The target is the bacterial twitching motility protein PilT, or possibly one domain of it: MSGSAPFLLDTHVVVWAVHEPDRLSTHARALITDVRHELLVSAASAWELATKSRVGKLPGGELLVATFEQQVAALGATLVDITPQDAILAGGFAWSHRDPFDRMLAAQALTRSGVLVTADPALTALAAVPTVW

The starting binder is a nanobody: QWQLVESGGGLVQAGGSLRLSCTASGRTISDSNMGWYRQTAGNEREWVAFILKNSFKIYADSVKGRFTISRDNAKNTVYLQMNSLKPEDTAVYYCARIYVDLANADLYMYWGQGTPVTVSS

The two are predicted to dock like this:
């Protein structure tokens, strides 16, 4: 017996899936390309990309930001908003990791009973959040 | 009173099988994600398998194809079937309930006491 769960993509996974698919693990690539899976991309990833582009930490980032919604659509993914419940959980839950983007992704995976697609060690070490790579 | 209790651990030879059980008392597990974790001496507790409240199952790479997680909501019990056991599977195994409290904006992990598994070569 198996259920279904949404897969929330880490920001780097969105960028790699569209532009550098060889950076994905075999499992993550197979998961993302299976049209039967529900893929989610957070508005927090747009915020992260725009932030990194503005501060000079993302070469080519202006184009990634300008085409963000097109890239999400090309993956067959659904763009999800940040809700007040997501934001309050992200800001408050007991976890020492301070990165607000990681905290938001973790919170949104929890509120939607989903699985986070990530290779980020901070997220994979968080016991409460199911992750795949 | 309302606790998670693991059972089924023990000593087994390599290649053997064990079935771990995790039963919740006083609380239903149907509203929660459940997980199995393991810990070896001197190391941090590591994730082994999840079963989400919608019954989706996820496994660590080291156990894929050998371990199966399942849930029986009527018995309020989560199982871990461990086949083709290896000496590196030796650890204390813990069950956990992951509960998101939206009303209080918090996350709770409830742990069992652990059940030791020893796999001899």
């Amino acid at each position: 017996m198996s259920g279904s769960a949404p897969f929330l993509l880490d920001t780097h996974v969105v960028v790699w899936a569209v532009h550098e698919p060889d950076r994905l693990s075999t499992h993550a690539r197979a998961l993302i390309t299976d049209v039967r899976h529900e893929l989610l991309v957070s508005a927090a990833s747009a915020w992260e990309l725009a932030t990194k582009s503005r501060v000079g930490k993302l070469p080519g980032g202006e184009l990634l930001v300008a085409t963000f919604e097109q890239q999400v659509a090309a993956l067959g993914a659904t763009l999800v908003d940040i809700t007040p419940q997501d934001a309050i959980l992200a800001g408050g839950f007991a976890w020492s990791h301070r990165d607000p983007f990681d905290r938001m992704l973790a919170a949104q995976a929890l509120t939607r009973s989903g699985v986070l697609v990530t290779a980020d060690p901070a997220l994979t070490a968080l016991a409460a959040v199911p992750t795949v790579w | 009173q309302w606790q998670l209790v693991e059972s089924g651990g023990g000593l087994v030879q390599a290649g053997g099988s064990l079935r771990l059980s995790c039963t919740a008392s006083g609380r239903t597990i149907s509203d929660s994600n459940m997980g199995w974790y393991r810990q070896t001496a001197g190391n941090e507790r590591e994730w082994v398998a999840f079963i989400l409240k919608n019954s989706f199952k996820i496994y660590a790479d080291s156990v894929k194809g050998r371990f199966t997680i399942s849930r029986d909501n009527a018995k309020n019990t989560v199982y871990l079937q461990m086949n083709s056991l290896k000496p590196e599977d030796t650890a204390v195994y813990y069950c956990a309930r992951i509960y998101v409290d939206l009303a209080n904006a918090d996350l709770y992990m409830y742990w069992g006491q652990g059940t030791p598994v020893t796999v001899s070569s």

The site takes in the target's N-terminal stretch from Gly3 to Phe7, a patch around Gln85, Ile88, Leu89, Phe93 and Leu110, the strand residue Val115, and the loop from Ala127 to Pro130. The nanobody meets it mainly through CDR2 and CDR3. Numbering runs sequentially along each chain and follows no antibody scheme.

All structures and outcomes here come from a prediction model, and real binding may differ. Each design is compared with the parent sequence, meaning the best one so far.

What does S55G/L102G/A105L do? Binder Ser55 grazes target Ser2 and Gly3, while in CDR3, Leu102 rests on target Gln85 and Ala105 on target Ile88. The combination is predicted to be strongly deleterious. No reliable binding arrangement emerges, and the effects of the three changes cannot be separated.

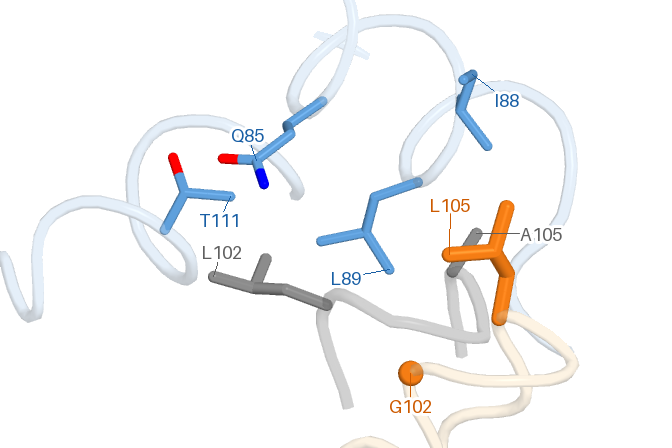
A105L and L102G are overlaid on the parent pose near target Gln85, Ile88, Leu89 and Thr111, with old side chains gray, new ones orange and target residues blue. These views use one predicted model apiece and draw its polar contacts as dashes; some don't hold up in repeat predictions, and the text doesn't count them.

How does D106L fare? Asp106 in CDR3 lightly brushes target Leu89, Phe93 and Ala94. The change is predicted to strengthen binding greatly, and this design becomes the parent sequence. Leu106 itself only skims target Leu89, but binder Leu102 gains contact with target Thr111, and binder Ala105 with target Gln85 and Leu89. Removing a charge beside a hydrophobic patch probably lets the loop settle closer.

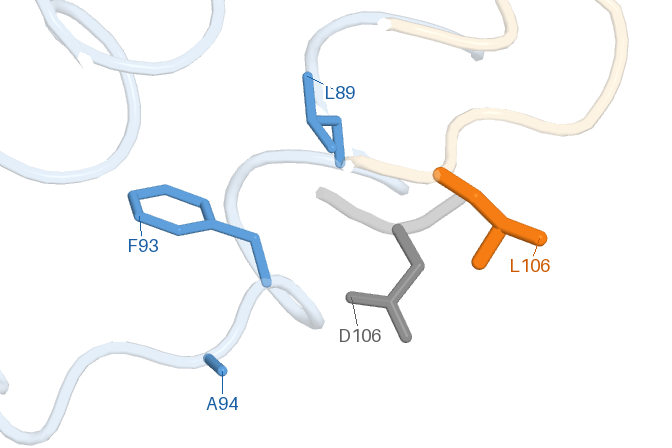
D106L is shown beside target Leu89, Phe93 and Ala94.

What follows from N54S? Asn54 in CDR2 hydrogen-bonds to the backbone of target Ser4. The change is predicted to be beneficial and is carried forward. Serine makes the same bond, so the contacts do not explain the gain, though a shorter side chain may fit more easily.

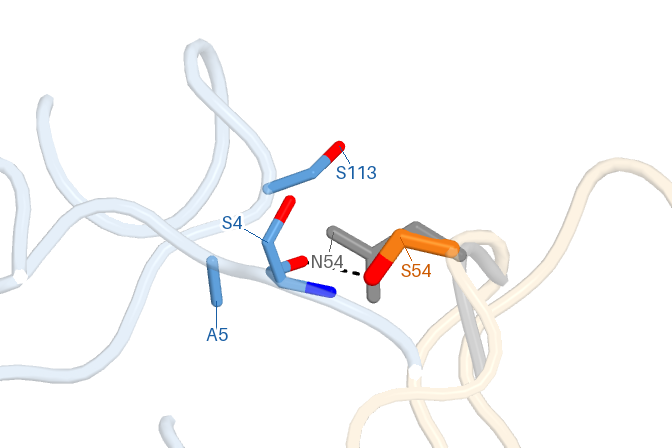
N54S appears with target Ser4, Ala5 and Ser113.

What is the effect of F56I? Phe56 in CDR2 lies against target Gly3, Ser4, Ala5, Phe7 and Val115. Isoleucine is predicted to destabilize the complex severely, and the binder can no longer be placed with confidence. A branched aliphatic group probably cannot cover the surface that the flat ring spans.

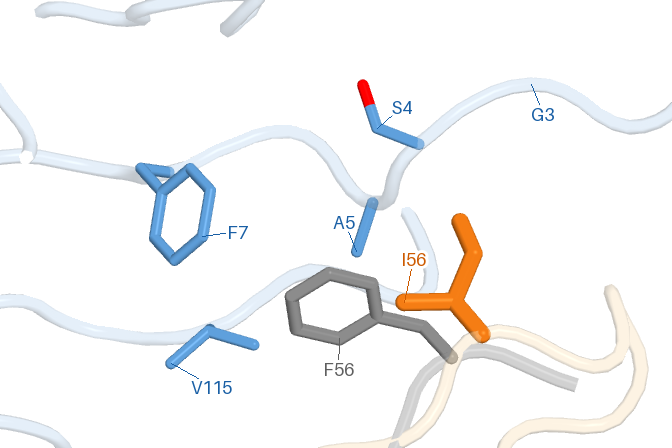
F56I is drawn among target Gly3, Ser4, Ala5, Phe7 and Val115.

How does CDR3 respond to A105G/L106E/M109V? Binder Ala105 contacts target Gln85, Ile88 and Leu89, Leu106 grazes target Leu89, and Met109 covers target Ala127 and Ala128. This design is predicted to weaken binding sharply and yields no dependable structure. Restoring negative charge at 106 may contribute, as may shrinking the other two side chains.

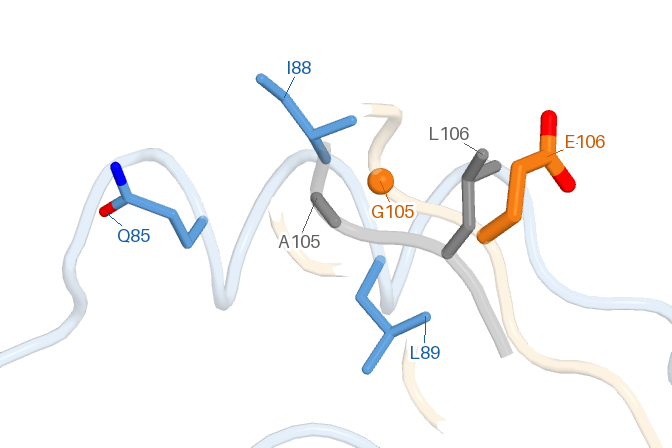
A105G and L106E are overlaid on the parent pose near target Gln85, Ile88 and Leu89.

What about F56R/I58F/L107I? Binder Phe56 covers the target's N-terminal stretch, Ile58 meets target Val115 and Pro130, and Leu107 sits against target Phe93, Leu110 and Ala128. Together the changes are predicted to be highly deleterious, leaving the binder's position uncertain. A charged arginine seems ill suited to this largely nonpolar surface, but its effect is not isolated.

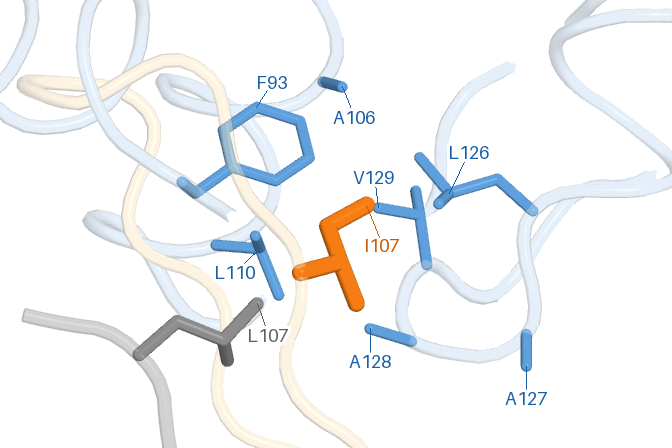
L107I is overlaid on the parent pose near target Phe93, Leu110 and Ala128.

What happens with V100Q? Val100 in CDR3 leans on target Leu110. Glutamine is predicted to weaken binding greatly. There is no trustworthy structure to inspect, but a longer, polar side chain is a plausible mismatch for a leucine surface.

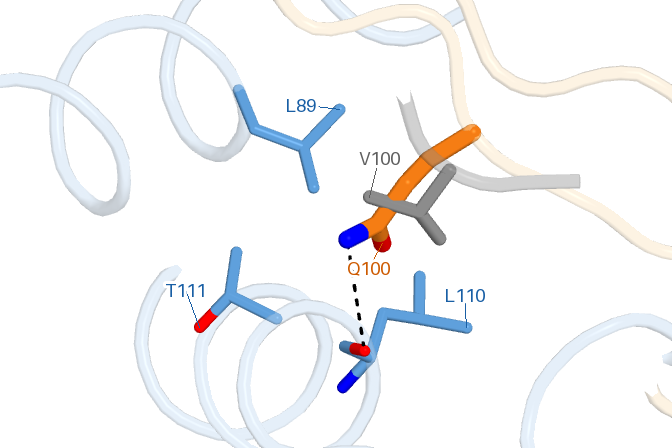
V100Q is shown with target Leu89, Leu110 and Thr111.

How does L52Y compare? Leu52 in CDR2 rests against target Pro130. The change is predicted to destabilize the complex markedly, with no clear placement of the binder. Aromatic rings often stack well on proline, but this position may lack the room.

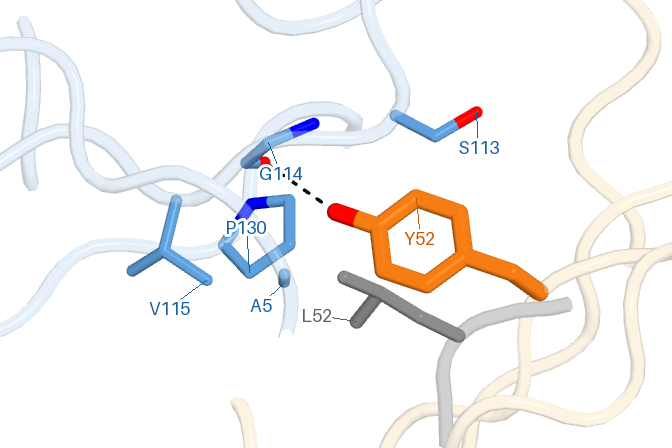
L52Y appears near target Ala5, Val115 and Pro130.

What does F50L do? Phe50 in CDR2 contacts target Val129 and Pro130. Leucine is predicted to be strongly deleterious, and its contacts cannot be read reliably. Since both residues are hydrophobic, the flat shape of the ring may be what matters.

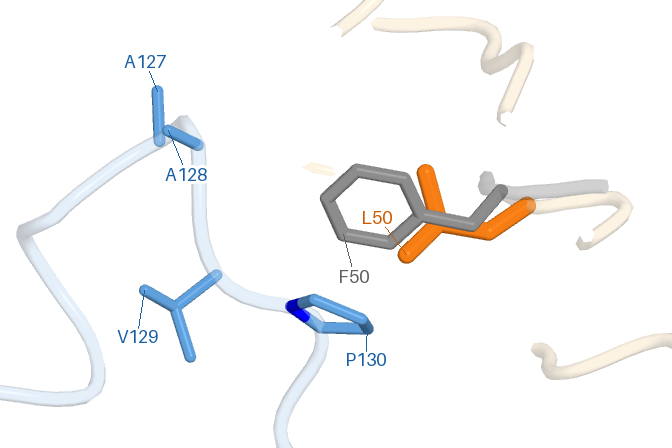
F50L is drawn beside target Ala127 through Pro130.

What comes of F50H/S55L/L106V? Binder Phe50 lies on target Val129 and Pro130, Ser55 brushes target Met1 and Gly3, and Leu106 skims target Leu89. The design is predicted to stabilize the complex and becomes the parent sequence. His50 stays against target Pro130 and adds a hydrogen bond to the backbone of target Ala127, while Leu55 and Val106 only graze target Gly3 and Leu89, respectively. A ring that can also hydrogen-bond is an attractive explanation, although none of these changes is tested alone.

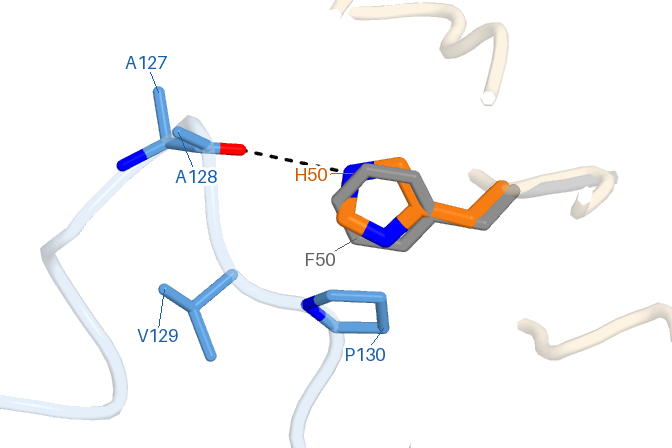
F50H is drawn beside target Ala127 through Pro130.

How does N104G fare? Asn104 in CDR3 makes only glancing contact with target Ile88. Glycine is predicted to weaken binding substantially, and no reliable complex results. So slight a contact does not explain the loss; glycine may make the loop too flexible.

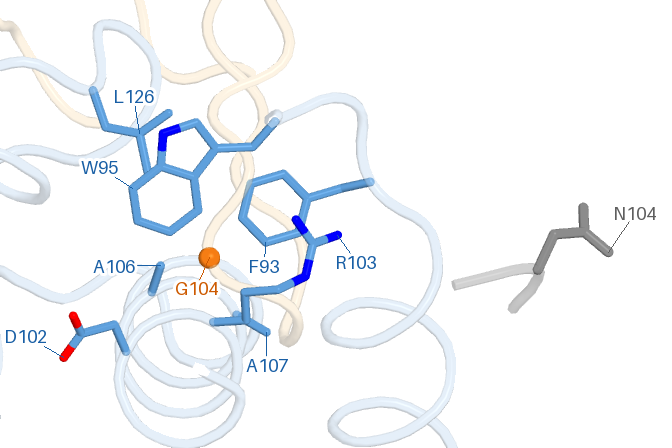
N104G is overlaid on the parent pose, with target Phe93, Trp95 and Leu126 among the residues drawn.

What is the effect of I29S/L52F/A105L? Ile29 in CDR1 has no consistent target contact, binder Leu52 touches target Pro130, and binder Ala105 fits against target Gln85, Ile88 and Leu89. The set is predicted to be severely deleterious, with no settled binding geometry. Crowding at 52 or 105 would agree with the earlier designs that enlarge them, though the cause remains unresolved.

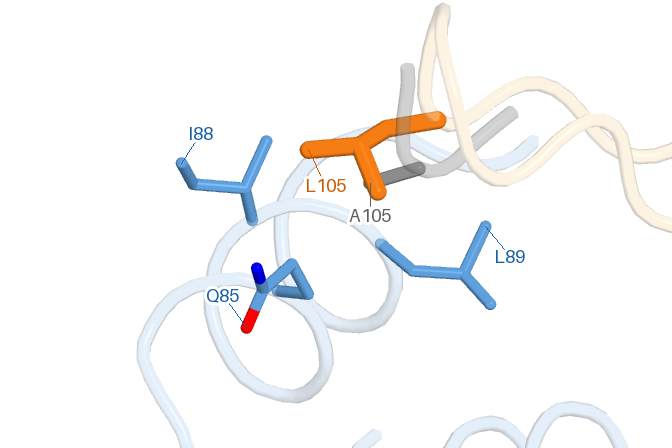
A105L is shown with target Gln85, Ile88 and Leu89.

What follows from L102E? Binder Leu102 now rests on target Thr111. Glutamate is predicted to weaken binding, though less drastically than the preceding design. Its backbone hydrogen-bonds to target Gln85, but the Thr111 contact disappears. The new bond apparently does not repay the lost packing or the added charge.

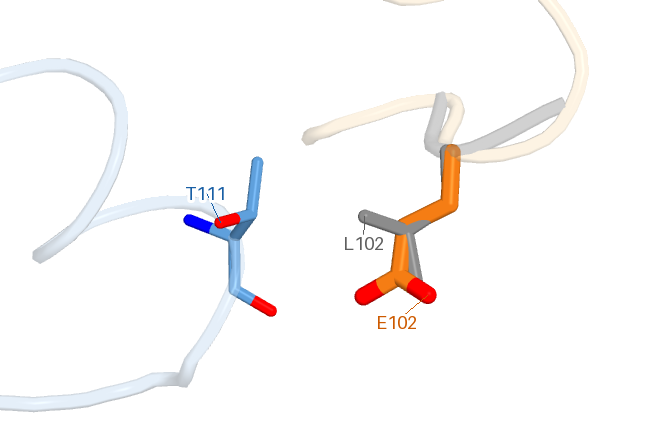
L102E appears beside target Thr111.

What happens with F56M/N104D/L107I? Binder Phe56 spans the target's N-terminal stretch and Val115, Asn104 grazes target Ile88, and Leu107 meets target Phe93, Leu110 and Ala128. The design is predicted to destabilize the complex greatly. Met56 keeps target Ser4, Ala5 and Phe7 but loses Gly3 and Val115, Asp104 makes no lasting contact, and Ile107 trades target Ala128 for Leu89. Binder Ile58 also leaves target Pro130, and binder Ala105 leaves target Gln85. Both loops seem to loosen, with no single change clearly responsible.

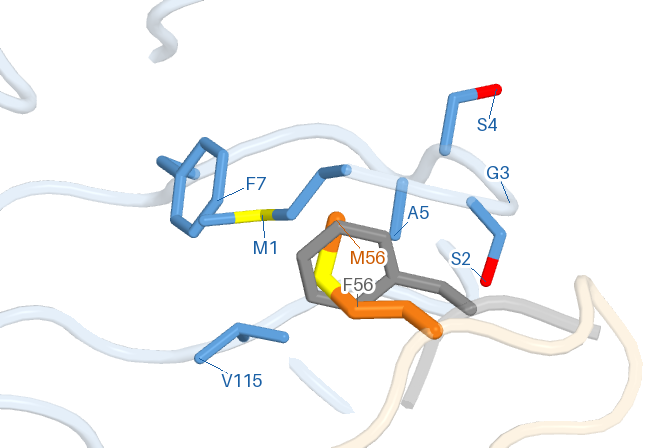
F56M is drawn among target Met1 through Ala5, Phe7 and Val115.

How does F56H/V100L/L102S compare? Binder Phe56 holds the same N-terminal patch, while Val100 touches target Leu110 and Leu102 touches target Thr111. These changes are predicted to be strongly deleterious and leave the interface undefined. Lost hydrophobic surface at 56 and 102, or extra bulk at 100, could be the reason.

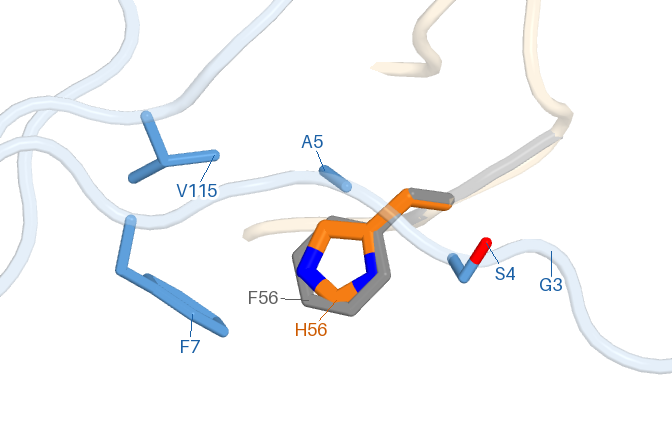
F56H is overlaid on the parent pose near target Gly3, Ser4, Ala5, Phe7 and Val115.

What does S54D do? Binder Ser54 hydrogen-bonds to the backbone of target Ser4. Aspartate is predicted to weaken binding sharply and gives no credible placement. Serine and asparagine side chains can both donate a hydrogen bond, whereas charged aspartate cannot, which suggests that this position needs a neutral donor.

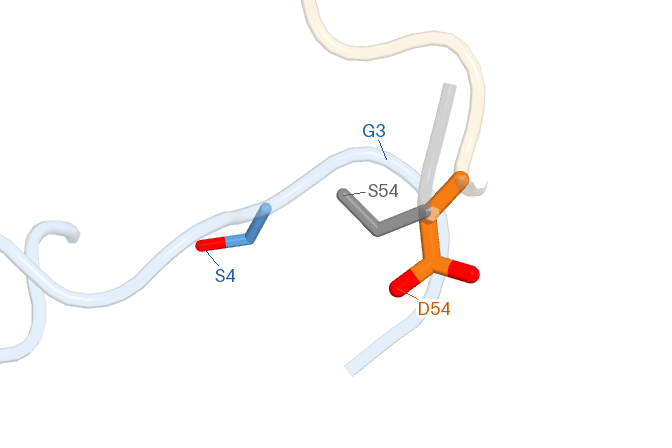
S54D is shown with target Gly3 and Ser4.

The best design overall carries F50H/N54S/S55L/D106V relative to the start. It is predicted to bind far more strongly, and its interface is modelled with confidence.

Its sequence is: QWQLVESGGGLVQAGGSLRLSCTASGRTISDSNMGWYRQTAGNEREWVAHILKSLFKIYADSVKGRFTISRDNAKNTVYLQMNSLKPEDTAVYYCARIYVDLANAVLYMYWGQGTPVTVSS

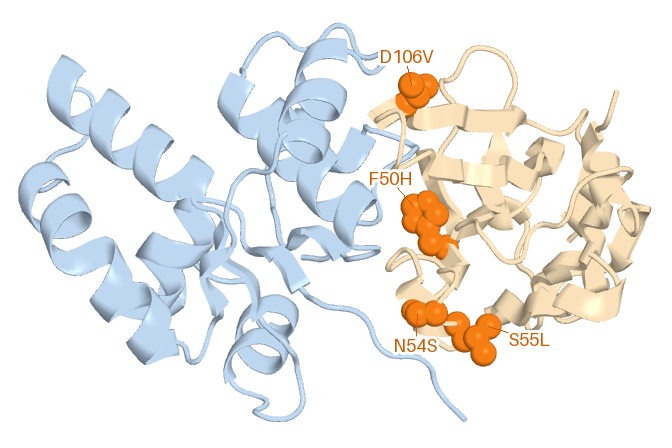
The whole final complex shows the target in pale blue, the binder in pale orange and the side chains that differ from the start as orange spheres.

Against this target, the predictions favor a closely fitted, mostly hydrophobic surface with hydrogen bonds to the target backbone. In CDR2, that means phenylalanine at 56 over the target's N-terminal stretch, a small neutral donor at 54 for target Ser4, and leucine at 52 and a ring at 50 against target Pro130. Histidine at 50 can also join framework Tyr37 in bonding to the backbone of target Ala127. Binder Ile58, Ile98, Met109 and Trp111 complete the contacts around that target loop, though none is tested alone.

In CDR3, the predictions favor Val100 and Leu107 against target Leu110, Leu102 on target Thr111, and a small alanine at 105 against the target helix bearing Ile88 and Leu89. The clearest gain comes from an uncharged, hydrophobic residue at binder position 106. The changes to avoid are acidic residues at 54, 102 or 106, glutamine at 100, glycine at 104, a bulky aromatic at 52, and an aliphatic replacement for the ring at 50 or 56.